# Fitting a helical minibinder to an ACT domain-containing protein

The surface covered by the binder was a largely nonpolar patch on an ACT domain-containing protein from Alphaproteobacteria. It comprised one face of a short helix rich in methionine and alanine, the loops at either end, and a neighboring strand that carried a tryptophan. The binder, 66 residues long, laid its first and third helices across this patch. All structures and binding effects described here were computed, and none were measured.

Target sequence: MTAFLGASPVSNYQIVSCFSVSAAVDPSVMPRVMAVFAQLGFVPDKWYSTIDGLDGDKLIIDIQMGGLNGSQAEHLAQSIRQIVQVDTVLTSEKRPLATLAHD

Starting binder sequence: SITEERRKRIEDIWYKLWKYFLEGDREGVERMIKEGRRIIEELKKDEKMRAPLKILAMLIDIVENN

In silico complex, binder last:
């Protein structure tokens, strides 16, 4: 009959996992966070860091990476939380494009 | 192990590069960029180092663009 099932309808649709890491201001934090990703063979798509807090005493690292499933994202978050300087890790998901529709 | 030794060498470059950048130590940054590019060439065919080296390249790009 038809080839309706012959093509991937969402070839560039990816959930983007977002991690917002709040930590003590310390030059070792960023390398330790990145090591969590690298040890699993993961490379973030991008990341940003800034100093925040009332007295400039908090380091915020925002990391985005597409292509992770929920189990992988949760594993990364829990691994980052084990870093002694890390206070919190907030996770969320976003879709950069709505390409679910096809016909 | 050789894999762990190589990863630690790359991570040490990550740390020093970032530290010197935050301190405004331009000579330290320049030294570590050179070391970073050297280790990228040295280890580029080691598939187990792909992720550490890509992260290093991202760091070099960040610090070079201020």
């Amino acid at each position: 009959m038809t080839a309706f099932l012959g093509a991937s309808p969402v070839s560039n649709y990816q959930i983007v996992s977002c991690f917002s890491v709040s930590a003590a201001v310390d030059p070792s934090v960023m390398p330790r966070v990145m090591a969590v990703f690298a040890q699993l063979g993961f490379v973030p798509d991008k990341w940003y860091s800034t100093i925040d807090g009332l007295d400039g005493d908090k380091l915020i690292i925002d990391i985005q990476m597409g292509g992770l499933n929920g189990s992988q994202a949760e594993h990364l978050a829990q691994s980052i939380r084990q870093i002694v300087q890390v206070d919190t890790v907030l996770t969320s998901e976003k879709r950069p494009l709505a390409t679910l529709a096809h016909d | 192990s050789i894999t762990e030794e190589r990863r630690k060498r790359i991570e040490d470059i990550w740390y020093k590069l970032w530290k010197y950048f935050l301190e405004g130590d331009r000579e330290g940054v320049e030294r570590m960029i050179k070391e970073g590019r050297r280790i990228i060439e040295e280890l580029k065919k080691d598939e187990k180092m792909r992720a550490p080296l890509k992260i290093l390249a991202m760091l070099i790009d960040i610090v070079e663009n201020n």

On the binder's first helix, Trp14, Tyr15, Trp18, Lys19 and Leu22 together covered the target from Pro27 to Ala38, with Trp18 also reaching target Trp47. On the third helix, binder residues from Arg50 to Ile62 continued the interface across the target's Ala38, the loop around Gly41, and Trp47. Each variant carried one swap and was compared with the parent, meaning the best design up to that point.

## Around the far end of the target helix

The first swap was R50K. Binder Arg50, on the third helix, had made a hydrogen bond to the backbone of target Gly41. The variant was judged probably a worse binder. Lys50 found no lasting partner, and binder Ala51 lost its contact with target Ala38. Lysine keeps the positive charge but has a shorter reach and lacks arginine's broad hydrogen-bonding group, which may explain why it could not stand in.

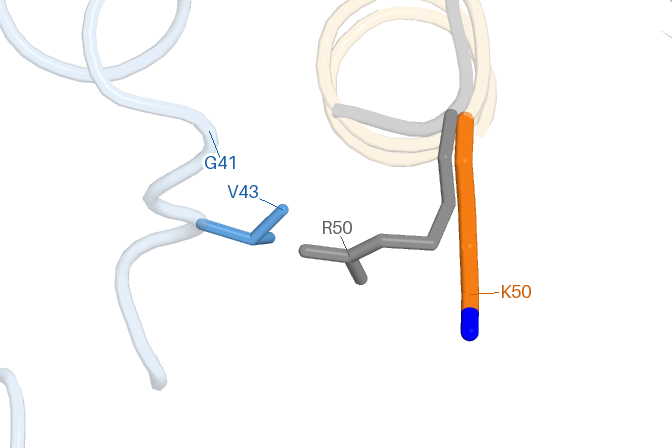
The R50K swap near target Gly41 and Val43, with the old side chain in gray, the new one in orange and target residues in blue. Only one of the repeated predictions is pictured each time, with dashes for its possible hydrogen bonds; the description keeps to bonds found in a majority of the models.

E11N changed a glutamate on the binder's first helix that only grazed target Ala35. It brought a large loss in predicted affinity, and the variant could not be placed on the target with confidence. So faint a contact did not explain this. Asparagine is a poor helix former, so the cause may have lain partly within the binder.

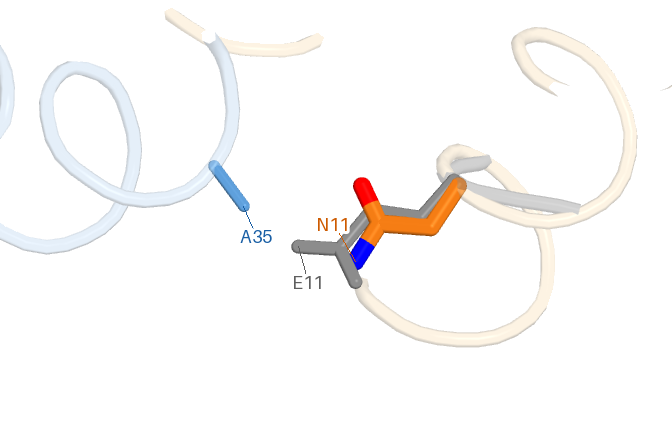
E11N beside target Ala35, with the variant laid onto the parent's pose.

A51L enlarged a third-helix residue that had sat against target Ala38 and Gly41 in the starting design. With this swap, the binder was predicted to bind much less readily, and no reliable bound arrangement emerged. Alanine and glycine let a helix approach closely, and leucine probably needed more room than that approach allowed.

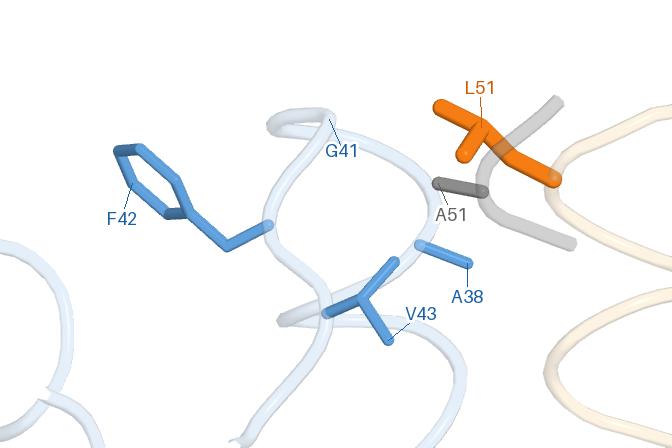
A51L with target Ala38, Gly41, Phe42 and Val43.

E11K returned to binder Glu11 and its light touch on target Ala35, this time reversing the charge. The model suggested that affinity was far lower than before, and again the binder's placement was uncertain. Lysine suits helices well, so poor helix formation could not account for both results at this position. The contacts left the cause open.

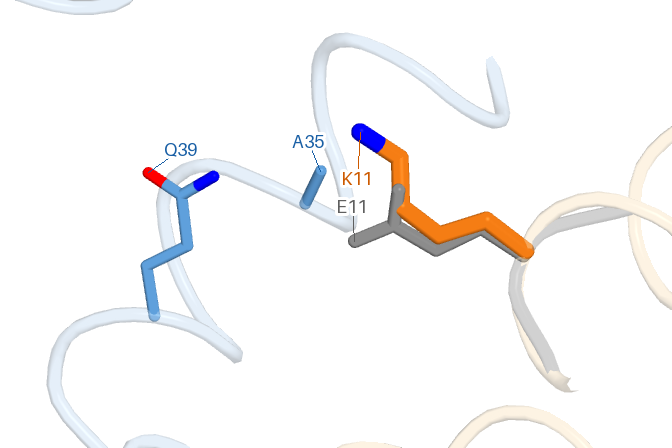
E11K near target Ala35 and Gln39, with the variant laid onto the parent's pose.

## The face of the target helix

W14M replaced a binder tryptophan that had spread across target Pro31, Met34, Ala35 and Ala38. The swap seemed to enhance predicted affinity, and the variant became the parent. Met14 only brushed Pro31 and Met34, and binder Ala51 lost its contact with Ala38. However, binder Glu11 now rested on target Ala35, and Trp18 on target Pro31. A slimmer, flexible nonpolar side chain may have let its neighbors settle against the target, showing that one residue's coverage can be a poor guide to the whole interface.

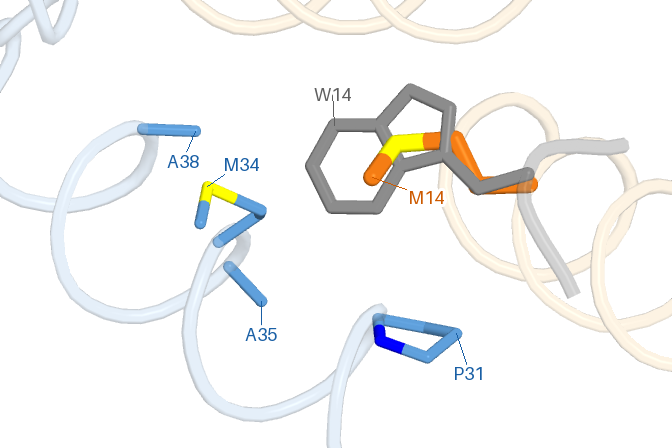
W14M against target Pro31, Met34, Ala35 and Ala38.

M14K then altered the new methionine, which lay lightly on target Pro31 and Met34. This variant was scored as probably a much worse binder, and it had no dependable position on the target. Lysine resembles methionine in length and flexibility but ends in a charge. Since tryptophan and methionine had both been accommodated, the likely problem was placing that charge against a nonpolar surface.

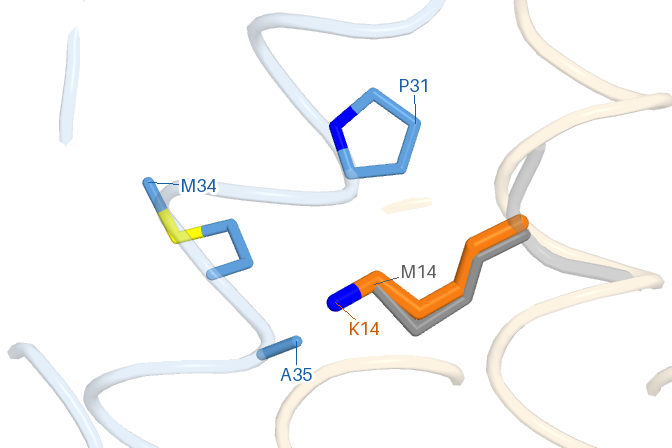
M14K near target Pro31, Met34 and Ala35, with the variant laid onto the parent's pose.

## Target Val43 and the binder's tail

K54H changed a lysine on the binder's third helix that leaned on target Val43. The result was a steep drop in predicted affinity. His54 still touched Val43, so the contacts did not reveal why. One possibility was that a rigid, polar ring suited the valine less well than the aliphatic stem of lysine.

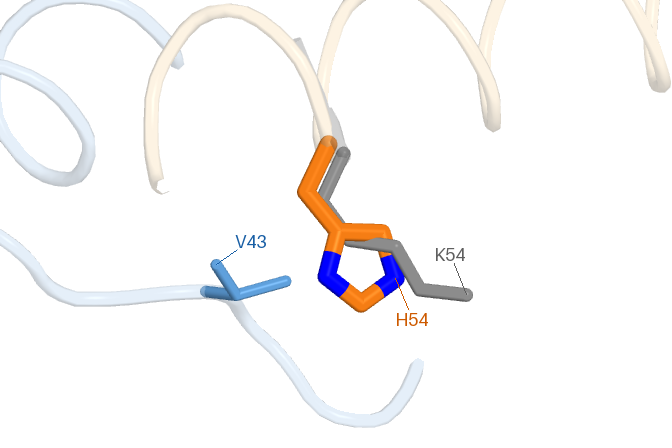
K54H beside target Val43.

N66Q lengthened the binder's last residue, which had no persistent contact with the target. The variant was expected to bind about as before, and the swap was not kept. Gln66 also stayed clear of the target, as might be expected for a conservative change at a chain end outside the interface.

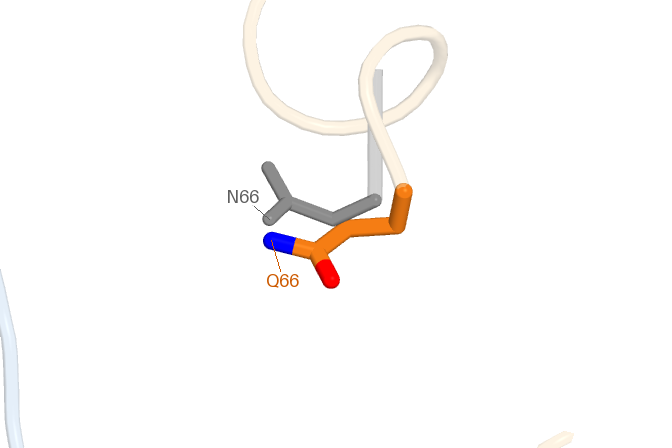
N66Q, with no target residue close enough to be drawn.

## The first helix around target Pro27

W18I replaced the binder tryptophan that covered target Pro27, Met30 and Pro31. The model put affinity far below that of the parent. Ile18 kept Pro27 and Met30 but did not reach Pro31. Binder Met14 pressed more closely on target Met34, while Glu11 lost its hold on Ala35. Aromatic rings stack well against proline, and a small branched side chain probably could not replace that broad surface. Nonpolar character alone was apparently not enough.

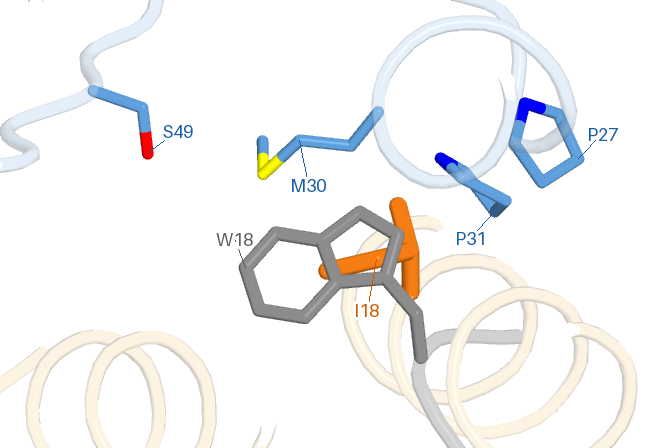
W18I with target Pro27, Met30, Pro31 and Ser49.

Y20A trimmed a first-helix tyrosine that made no steady contact with the target. The swap appeared to raise predicted affinity, and it was carried forward alongside W14M. Ala20 did not touch the target either, but binder Met14 now sat firmly on target Met34. The effect was presumably indirect: alanine strongly favors helices and may have steadied the one bearing Met14 and Trp18, though the contacts could not establish this.

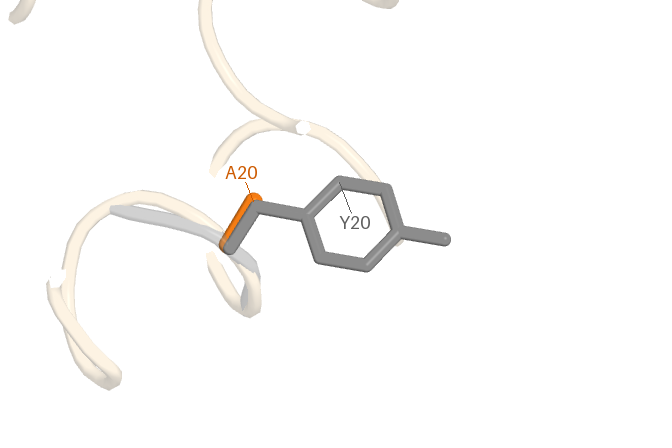
Y20A, with no target residue near enough to appear.

L22I changed the branching of a binder leucine that rested on target Pro27. It was rated probably a neutral change, and the parent stayed as it was. Ile22 still met Pro27. Elsewhere, binder Ile55 gained target Phe37, while Met14 loosened from Met34. Either aliphatic shape seemed adequate at this edge, and the other shifts may have offset each other.

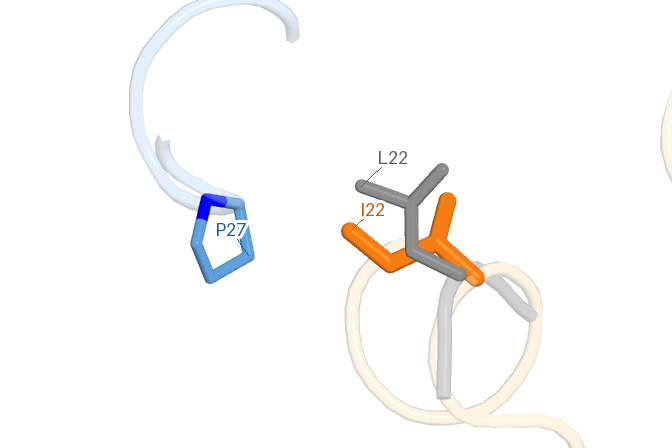
L22I beside target Pro27.

## The third helix and its surroundings

I55L altered a central binder residue, which in the parent touched target Met34, Ala38, Val43, Pro44 and Trp47. The variant showed a gain in predicted affinity and became the new parent. Leu55 gave up Val43, added Phe37 and kept the rest. On the first helix, Leu22 extended to target Val25 and Asp26, and Trp18 reached the target's Leu59, although Glu11 eased off Ala35. Leucine branches farther from the backbone than isoleucine and is more comfortable in a helix. It probably fitted this nonpolar hollow better, allowing a small reseating of the whole binder.

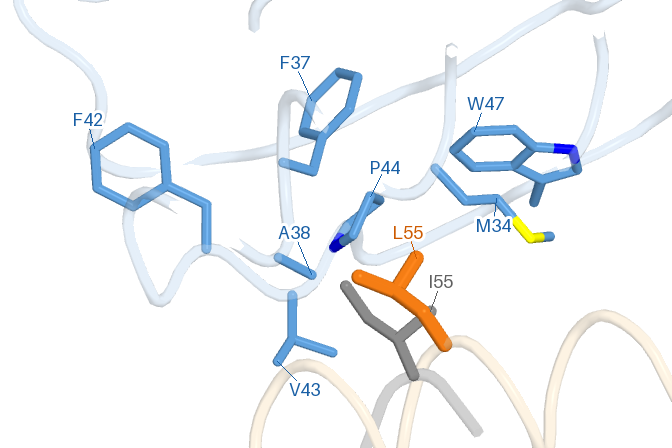
I55L among target Met34, Phe37, Ala38, Phe42, Val43, Pro44 and Trp47.

K54I revisited the binder lysine lying against target Val43. The variant was predicted to bind much as the parent did and was set aside. Ile54 kept the Val43 contact, while binder Met58 lost touch with target Trp47. The positive charge therefore seemed dispensable. Taken with the histidine result, this suggested that the position was served by an aliphatic surface, which both lysine and isoleucine provide.

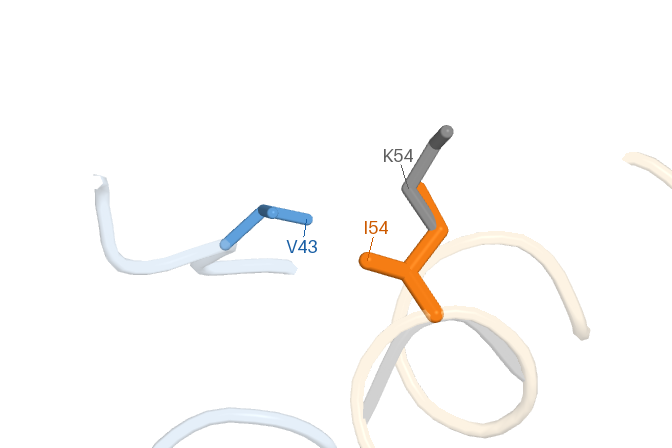
K54I beside target Val43.

I39A shortened an isoleucine on the binder's second helix that had no regular contact with the target. The model left affinity about where it was, and Ile39 was retained. Ala39 was likewise out of contact. The binding helices apparently did not depend on this bulk, although the result said little about the stability of the binder alone.

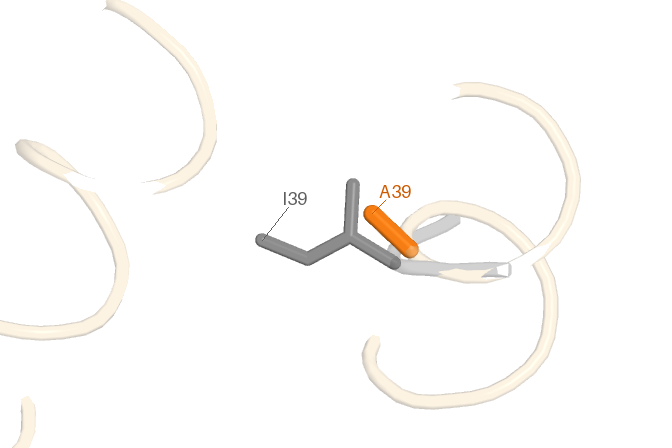
I39A, with no target residue within drawing range.

## The rim of the first helix

E11Y placed an aromatic ring where binder Glu11 now skimmed target Ala35 and Gln39. The swap seemed to leave predicted affinity intact, and it was not adopted. Tyr11 lay against Ala35 and Ala38, and binder Tyr15 gained target Pro31 while Met14 lost it. A negative charge was thus not essential, at least in this parent. The ring's added packing may have made up for whatever glutamate contributed, something asparagine and lysine had not done in the starting design.

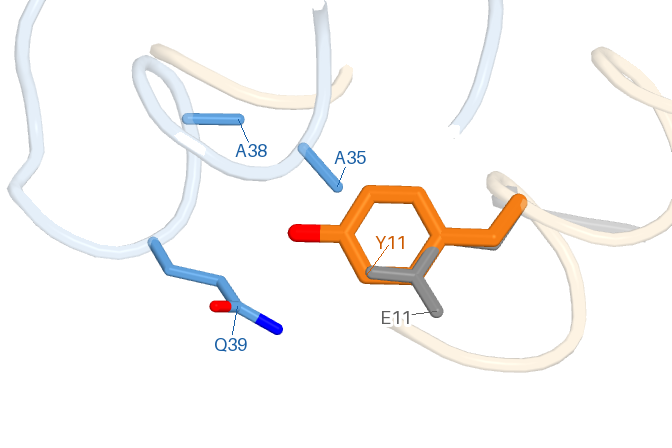
E11Y near target Ala35, Ala38 and Gln39.

K19W changed a binder lysine that lay on target Pro27. This too was probably neutral for predicted binding, so Lys19 stayed. Trp19 touched the same proline, and binder Trp18 gained a hydrogen bond to the backbone of target Asp26, but Met58 lost target Trp47. The lysine's stem may already have supplied what packing was available, and an extra hydrogen bond did not guarantee a net benefit.

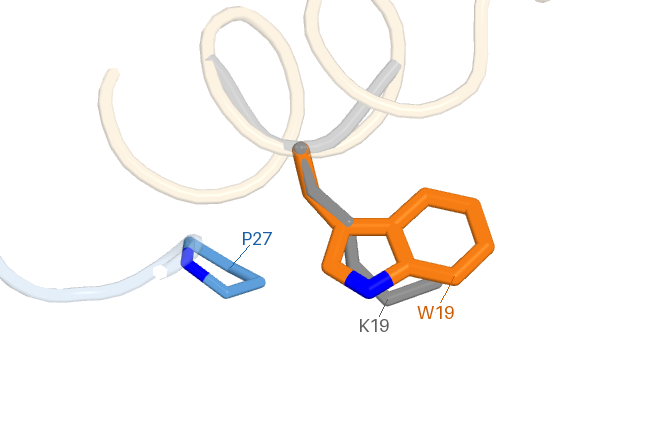
K19W beside target Pro27.

Y15L replaced a binder tyrosine that covered target Pro27 and Ser28. Predicted affinity was on a par with that of the parent, which was kept. Leu15 maintained those contacts and also reached Pro31. Here an aliphatic side chain could apparently do the work of a ring, in contrast to the result at position 18.

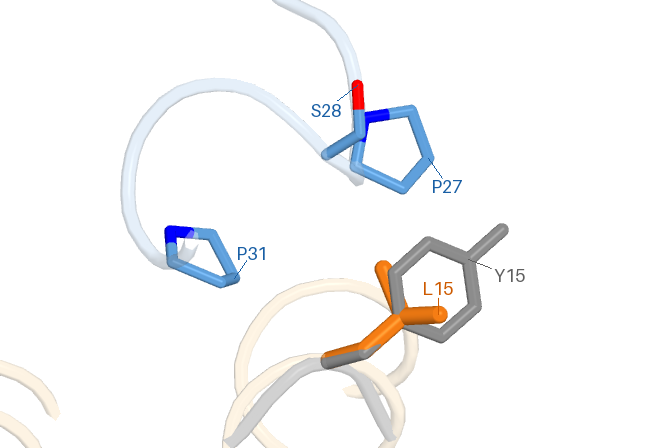
Y15L with target Pro27, Ser28 and Pro31.

## The resulting interface

The best design overall carried W14M, Y20A and I55L. It was predicted to bind far better than the starting design, and its interface was modelled with confidence.

Final binder sequence: SITEERRKRIEDIMYKLWKAFLEGDREGVERMIKEGRRIIEELKKDEKMRAPLKLLAMLIDIVENN

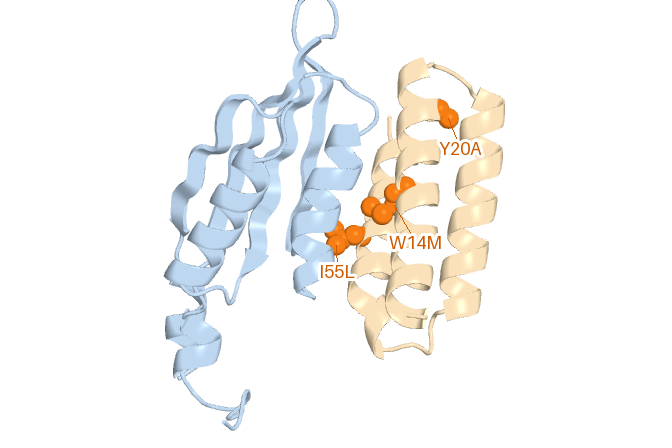
The whole final complex, with the target in pale blue, the binder in pale orange and the side chains that differ from the start as orange spheres.

The predictions favored a nonpolar interface built on well-matched shapes. On the binder's first helix, they favored tryptophan at 18 over target Pro27, Met30 and Pro31, and flexible, uncharged methionine at 14 against Pro31 and Met34. On the third helix, they favored leucine at 55 among target Met34, Phe37, Ala38, Pro44 and Trp47, with a small residue at 51 against Ala38 and Gly41. Binder Met58, Leu59 and Ile62 completed the cover of Trp47 and Met34, but were never varied.

Around this center, arginine was preferred to lysine at binder position 50, although its hydrogen bond was not evident in the final model. Position 54 accepted lysine or isoleucine against target Val43, and position 11 accepted glutamate or tyrosine. Positions 15, 19 and 22 tolerated the nonpolar alternatives tried near target Pro27. Away from the target, alanine was favored over tyrosine at 20.

The changes to avoid, according to the predictions, were a positive charge at 14, a smaller branched residue at 18, added bulk at 51, histidine at 54, and asparagine or lysine at 11.